Q: The target is a bacterial DUF488 family protein.

Target sequence: MTDFRVKRIYEAPSADDGLRVLVDRLWPRGMSKVRAHLVLWEKELTPSSELRSSFHHGEITYEEFAHRYRQELKASHAAENFVAGLSAATVTLLTAVSDEEHSHIPVLLAALEAASSTAT

Starting minibinder: QTYYQYLLSKGQEYLRKIESGEMSEEELEELIEELEEMEEEYYYEGENDPKLQLYQAYYMYKYLKQQQ

In silico complex, binder last:
Amino acid sequence: MTDFRVKRIYEAPSADDGLRVLVDRLWPRGMSKVRAHLVLWEKELTPSSELRSSFHHGEITYEEFAHRYRQELKASHAAENFVAGLSAATVTLLTAVSDEEHSHIPVLLAALEAASSTAT
Amino acid sequence: QTYYQYLLSKGQEYLRKIESGEMSEEELEELIEELEEMEEEYYYEGENDPKLQLYQAYYMYKYLKQQQ
């Protein structure tokens, strides 16, 4: 079972991070490719551009955003597909967001943990 | 077949070449350092950017080496 961790991409990389995976749809502002120490950029795990835009512009609440994002993940099987292809003991999800609690991160983390617990 | 498997394959190739002496780690790090000196952008236009792919392959190699 994979241990999923979360860090802001602006924090210093650590050997304990394991496989470093960017889970923002857009490249983080102020982050160079060399500084990121990035192994994977998994845009398929992120909310659709339309959904992200709707939330960013205040058109929907966080509750509606989270609900629709869960539906997107379920329909695409993105979390299950990512976990099925993975062989790392530790994965660190990287994001530029500052308000992690009101972002895509809690929803994605729950989906990945659920997919990991049912993998064989 | 997948991009993850491609990166894994490239990382394993670097590890093999360095362990066999076909390439030195210093040579690989000099290549990455040259790319860093030329790097002036903070954005990525697509998943198939050759420069980003090289950094990703290098950090996959670092990850695999650490797992030994």
């Amino acid at each position: 079972m994979t241990d999923f961790r979360v860090k802001r991409i602006y924090e210093a990389p650590s050997a304990d991070d394991g496989l470093r995976v960017l889970v923002d749809r857009l490249w983080p502002r102020g982050m160079s490719k060399v500084r990121a120490h990035l192994v994977l950029w998994e845009k398929e795990l992120t909310p659709s551009s339309e959904l992200r835009s709707s939330f960013h512009h205040g058109e929907i609440t966080y509750e509606e955003f989270a609900h629709r994002y869960r539906q997107e993940l379920k329909a695409s099987h993105a979390a299950e597909n990512f976990v099925a292809g993975l062989s790392a003991a530790t994965v660190t999800l990287l994001t530029a967001v500052s308000d992690e609690e009101h972002s895509h991160i809690p929803v994605l983390l729950a989906a990945l943990e659920a997919a990991s617990s049912t993998a064989t | 077949q997948t991009y993850y498997q491609y990166l894994l394959s490239k990382g394993q190739e670097y590890l093999r070449k360095i362990e066999s002496g076909e390439m030195s780690e210093e040579e690989l790090e000099e290549l990455i350092e040259e790319l860093e000196e030329m790097e002036e952008e903070y954005y990525y236009e697509g998943e198939n950017d050759p420069k980003l792919q090289l950094y990703q392959a290098y950090y996959m190699y670092k990850y695999l080496k650490q797992q030994q």

A: All structures and binding effects here are computed estimates that experiments would have to confirm.

Q: What happens with lysine in place of the binder's Leu52 and tyrosine in place of Gln66?

A: The variant ranks lower, with no reliable pose. Leu52 had packed against target Lys33 and Trp41, and Gln66 had hydrogen-bonded to target Ala15's backbone. Lysine beside Lys33 may be repelled, but either mutation could be responsible.

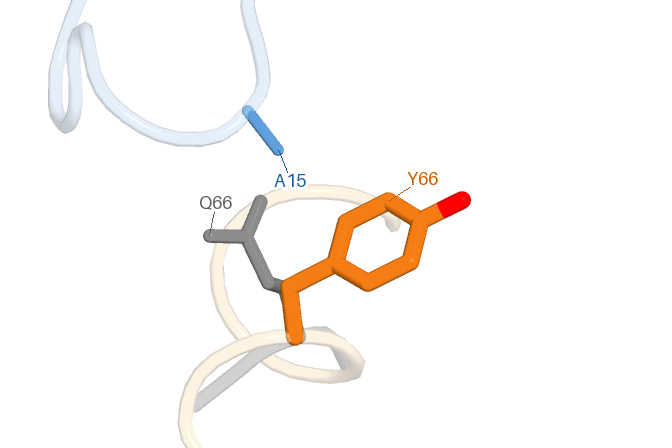
Tyrosine (new, orange) in place of Gln66 (old, gray), with target Ala15 (blue). Throughout, dashed lines are the polar contacts of just the one model drawn; a bond that most other predictions lack is treated as absent in the text.

Q: And isoleucine in place of Tyr4, with aspartate in place of Glu39?

A: The predicted effect is neutral, so the baseline stays. Isoleucine loses a hydrogen bond to target Ser87 but keeps Leu40 and reaches Glu42, Phe82 and Leu86, perhaps compensating. Aspartate preserves the salt bridge to target Lys33.

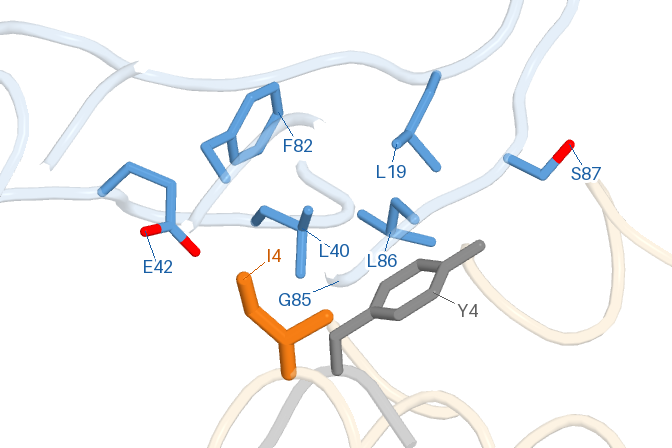
Isoleucine in place of Tyr4, with target Leu40, Phe82, Leu86 and Ser87.

Q: Methionine in place of Glu36 and tyrosine in place of Gln56?

A: A large predicted loss, leaving the binder's placement uncertain. Glu36 had rested against target Val34, while Gln56 hydrogen-bonded to target Val39's backbone. A bulky ring may not reproduce that bond, though neither mutation is isolated.

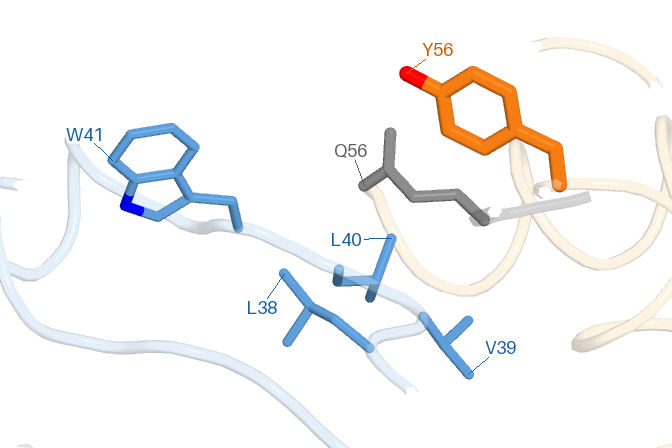
Tyrosine in place of Gln56, overlaid on the baseline pose, with target Val39 and Leu40.

Q: What about isoleucine in place of Tyr42 and leucine in place of Tyr59?

A: This ranks far lower and yields no dependable complex. Tyr42 had touched target Ser32. Tyr59 had hydrogen-bonded to target His37 and Val34's backbone, which leucine's side chain cannot do; that may contribute.

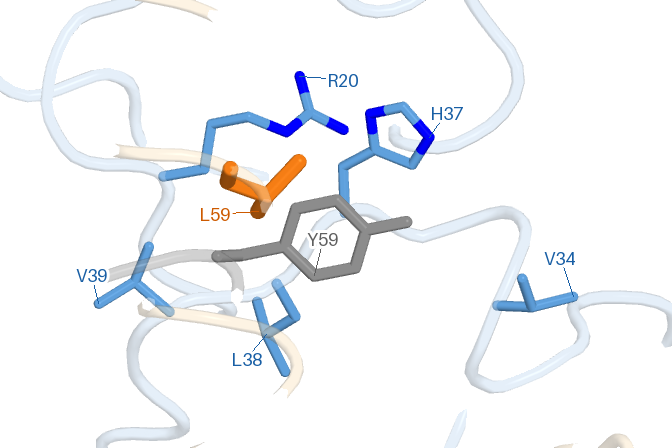
Leucine in place of Tyr59, overlaid on the baseline pose, with target Val34 and His37.

Q: Lysine in place of Tyr3 and asparagine in place of Tyr59?

A: A predicted gain, and both enter the baseline. Tyr3 had no lasting contact, whereas lysine forms a salt bridge with target Glu44 and a hydrogen bond to Trp41's backbone. Asparagine trades tyrosine's hydrogen bonds for one to target Leu38's backbone, still touching His37. Binder Tyr4 and Leu7 also gain packing. The credit cannot be divided between the mutations.

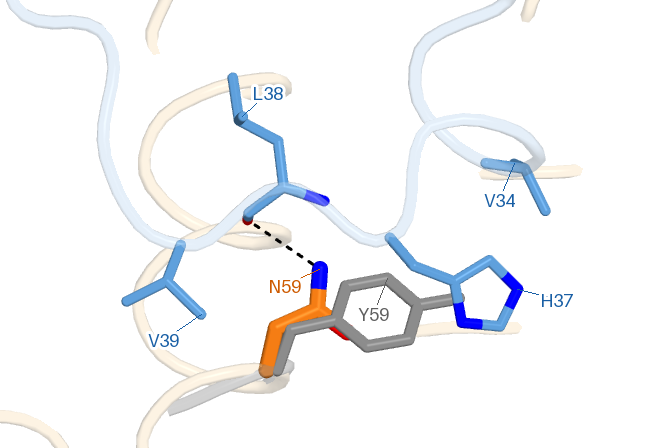
Asparagine in place of Tyr59, with target Val34, His37 and Leu38.

Q: How does valine in place of Tyr55 fare?

A: It ranks far higher and becomes the baseline. Tyrosine lay against target Lys33 and Val34; valine touches only Val34. Binder Glu36 gains a salt bridge to target Arg35, and binder Glu39 a hydrogen bond to target Ser32, although binder Asp49 loses its bridge to Lys33. The smaller side chain may let the second helix settle closer.

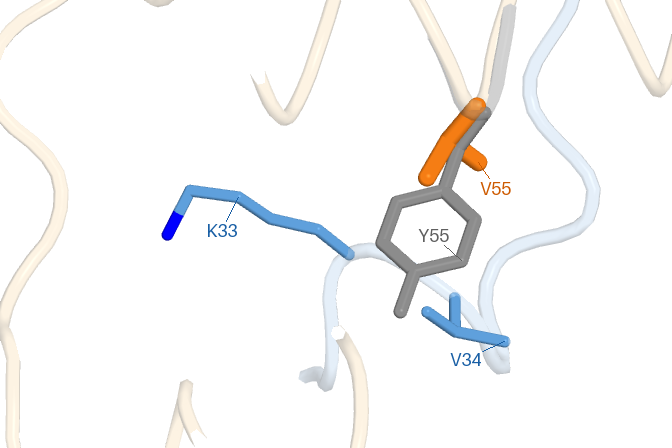
Valine in place of Tyr55, with target Lys33 and Val34.

Q: In the binder's loop, leucine in place of Gly46 and phenylalanine in place of Glu47?

A: The predicted effect is strongly negative, with no trustworthy pose. Gly46 had grazed target Trp41, and Glu47 had packed against Trp41 and Lys43. Two bulky hydrophobic residues may crowd this surface, or the loop may need glycine's flexibility.

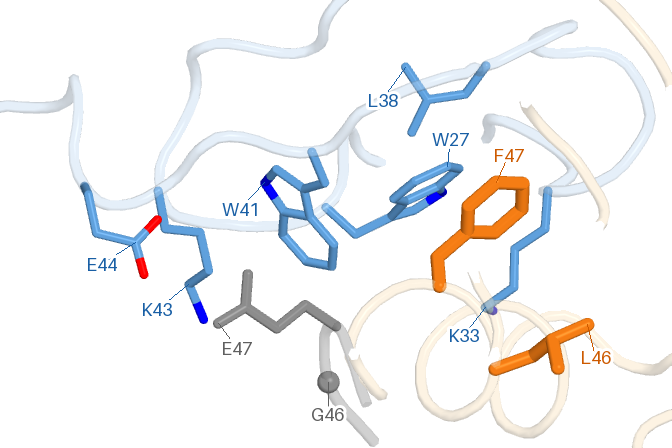
Leucine in place of Gly46 and phenylalanine in place of Glu47, overlaid on the baseline pose, with target Trp41 and Lys43.

Q: Tryptophan in place of both Leu7 and Met60?

A: That ranks lower. Trp7 retains contact with target Leu40, while Trp60 keeps target Leu19 and Val39 and adds Leu40 and a backbone hydrogen bond. However, binder Glu39 loses hydrogen bonds to target Ser32 and Lys33, suggesting that the added bulk has a cost elsewhere.

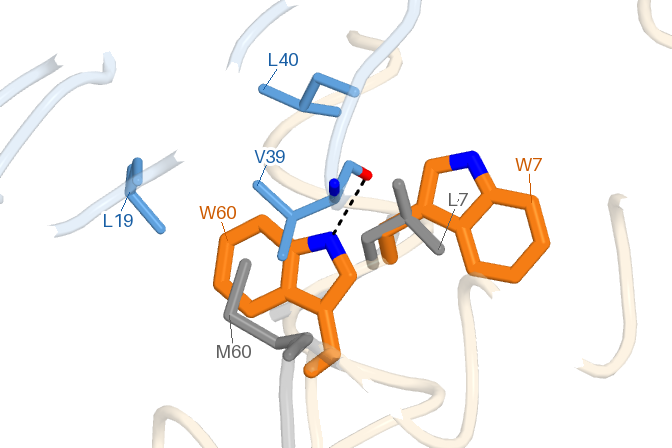
Tryptophan in place of Leu7 and Met60, with target Leu19, Val39 and Leu40.

Q: Histidine in place of Lys3?

A: A predicted loss. Histidine only brushes the target, giving up the bonds to its Glu44 and Trp41. Lysine's reach and positive charge probably both matter, since histidine is shorter and mostly uncharged.

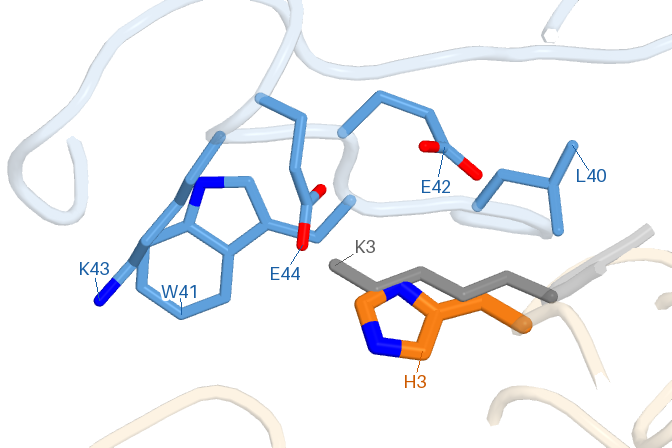
Histidine in place of Lys3, with target Trp41 and Glu44.

Q: And histidine in place of Lys3 together with methionine in place of Tyr63?

A: The predicted loss is large. Histidine touches target Glu42 but again lacks lysine's bonds. Methionine keeps tyrosine's partners, target Gly18 and Leu19, yet binder Glu36 loses target Arg35. Since histidine alone costs less, the ring at 63 seems useful.

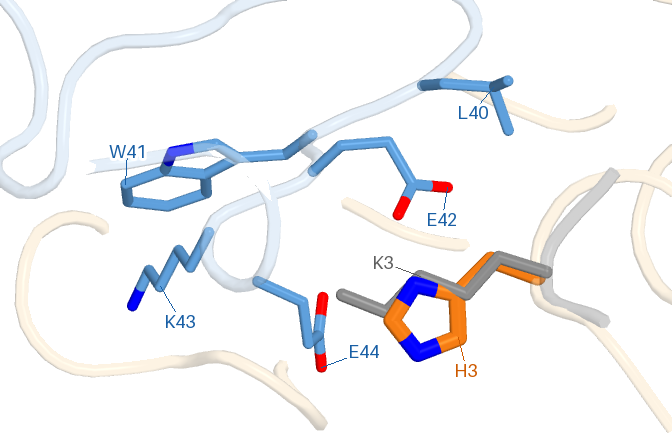
Histidine in place of Lys3, with target Trp41, Glu42 and Glu44.

Q: What does leucine in place of Asn59 do?

A: It ranks far lower, and no credible pose emerges. Leucine is similar in size but cannot make asparagine's hydrogen bond to target Leu38's backbone. Tyrosine also formed hydrogen bonds here, so the site appears to need a polar group.

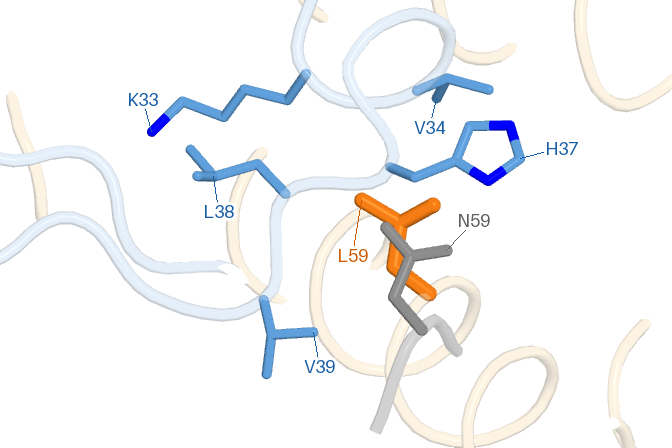
Leucine in place of Asn59, overlaid on the baseline pose, with target His37 and Leu38.

Q: Tryptophan in place of Tyr44 and glutamine in place of Glu47?

A: The predicted effect is positive, and both are carried forward. Tryptophan lies against target Lys33 as tyrosine did, perhaps offering a broader face. Glutamine keeps the packing against target Trp41 and Lys43 while removing a negative charge near target Glu44. This variant alone cannot show which helps.

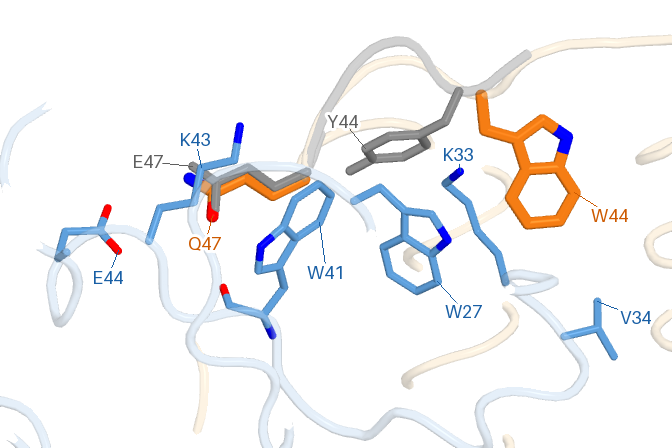
Tryptophan in place of Tyr44 and glutamine in place of Glu47, with target Lys33, Trp41, Lys43 and Glu44.

Q: Glutamate in place of Gln47?

A: It ranks higher and becomes the baseline. The packing partners are unchanged and the like charge near target Glu44 returns, so the contacts don't explain it. With Glu47 restored, the preceding gain can be assigned to binder Trp44.

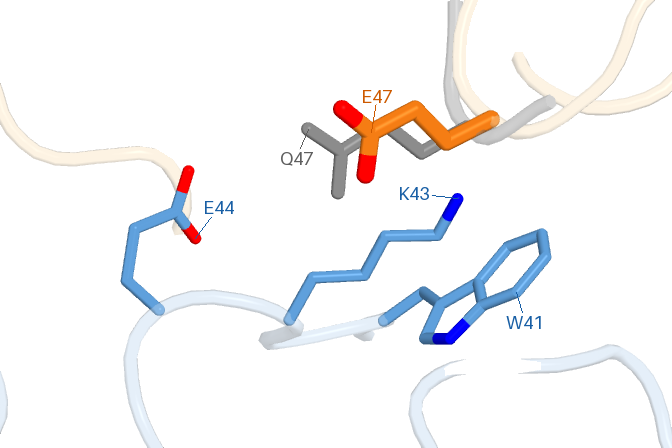
Glutamate in place of Gln47, with target Trp41, Lys43 and Glu44.

Q: How about glutamine in place of Met60?

A: That brings a large predicted loss. Glutamine keeps target Val39 but loses Leu19. The binder shifts, and its Tyr4 leaves target Leu19 and Leu40. A polar amide probably suits this hydrophobic patch poorly.

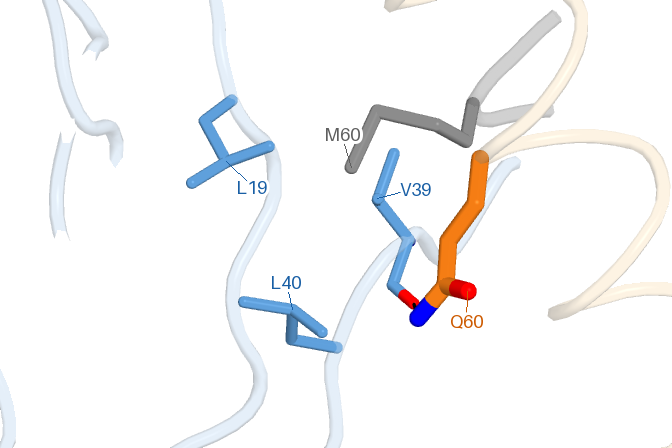
Glutamine in place of Met60, with target Leu19, Val39 and Leu40.

Q: Valine in place of Gln56 and serine in place of Asn59?

A: The variant ranks far lower and cannot be placed reliably. Both amides had hydrogen-bonded to the target backbone, at Val39 and Leu38. Valine's side chain cannot, and serine may be too short, though their separate effects are unknown.

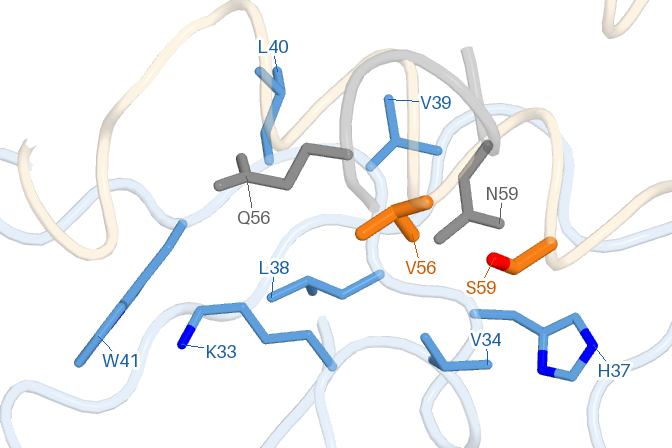
Valine in place of Gln56 and serine in place of Asn59, overlaid on the baseline pose, with target Leu38 and Val39.

Q: Alanine in place of Ile32?

A: The predicted effect is negative. Both residues only graze target Val34, so the contacts offer no explanation. Isoleucine might help support the binder's second helix.

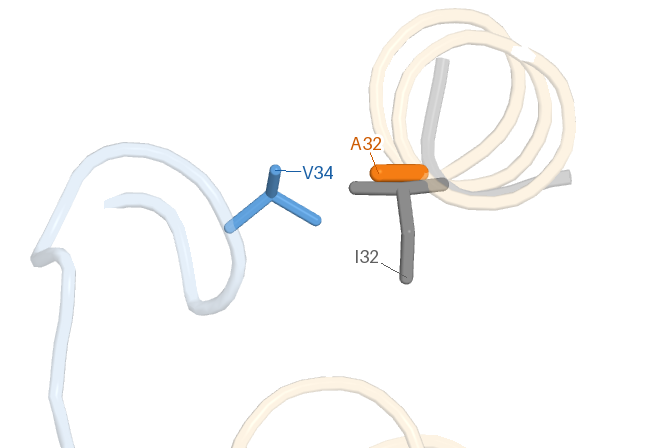
Alanine in place of Ile32, with target Val34.

Q: Isoleucine in place of Leu52 and alanine in place of Tyr63?

A: Together they give a large predicted loss. Isoleucine loses leucine's packing against target Lys33 and Trp41, and alanine scarcely reaches target Gly18 and Leu19. The binder moves, and its Lys3 and Glu47 lose contacts too. Altered branching, reduced size or both may be responsible.

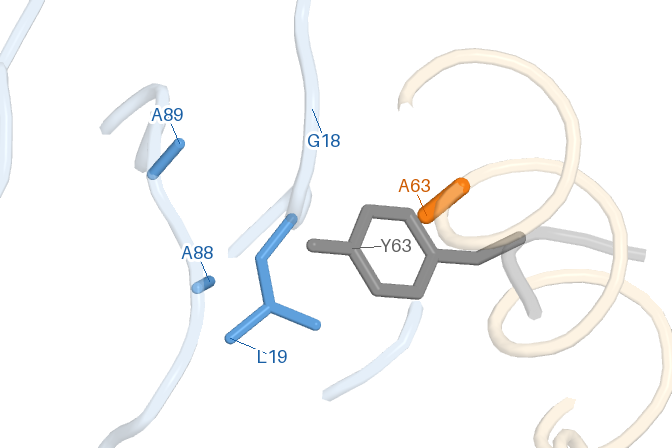
Alanine in place of Tyr63, with target Gly18 and Leu19.

Q: Which design ranks highest overall?

A: The one with lysine in place of Tyr3, tryptophan in place of Tyr44, valine in place of Tyr55 and asparagine in place of Tyr59. It ranks far higher than the start, with a confidently predicted interface.

Its sequence: QTKYQYLLSKGQEYLRKIESGEMSEEELEELIEELEEMEEEYYWEGENDPKLQLVQAYNMYKYLKQQQ

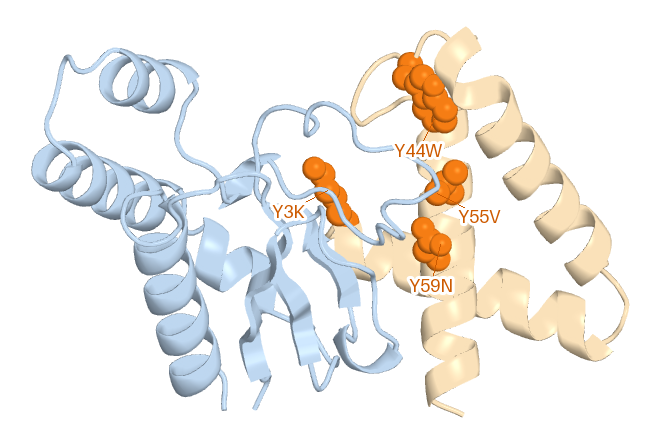
The final complex, with the target pale blue, the binder pale orange and side chains that differ from the start as orange spheres.

Q: What does this target want from a binder?

A: The predictions favor a third helix with amides at 56 and 59, hydrogen-bonding to the target backbone at Val39 and Leu38. Around them, they favor fitted packing: Leu52 against target Lys33 and Trp41, a compact Val55 against target Val34, and Met60 and aromatic Tyr63 against target Leu19.

In the first helix, they favor a long positive side chain at 3 for target Glu44, and hydrophobic packing from 4 and 7 onto target Leu40. Acidic residues at binder positions 36 and 39 meet the target's Ser32 to Arg35 loop. The binder's own loop does best with Trp44 against target Lys33 and Glu47 against target Trp41 and Lys43.

The predictions argue against leucine at 59, glutamine at 60, histidine at 3 and alanine at 32. Paired mutations also caution against extra bulk at 46 and 47 or at 7 and 60, even where it adds local contacts.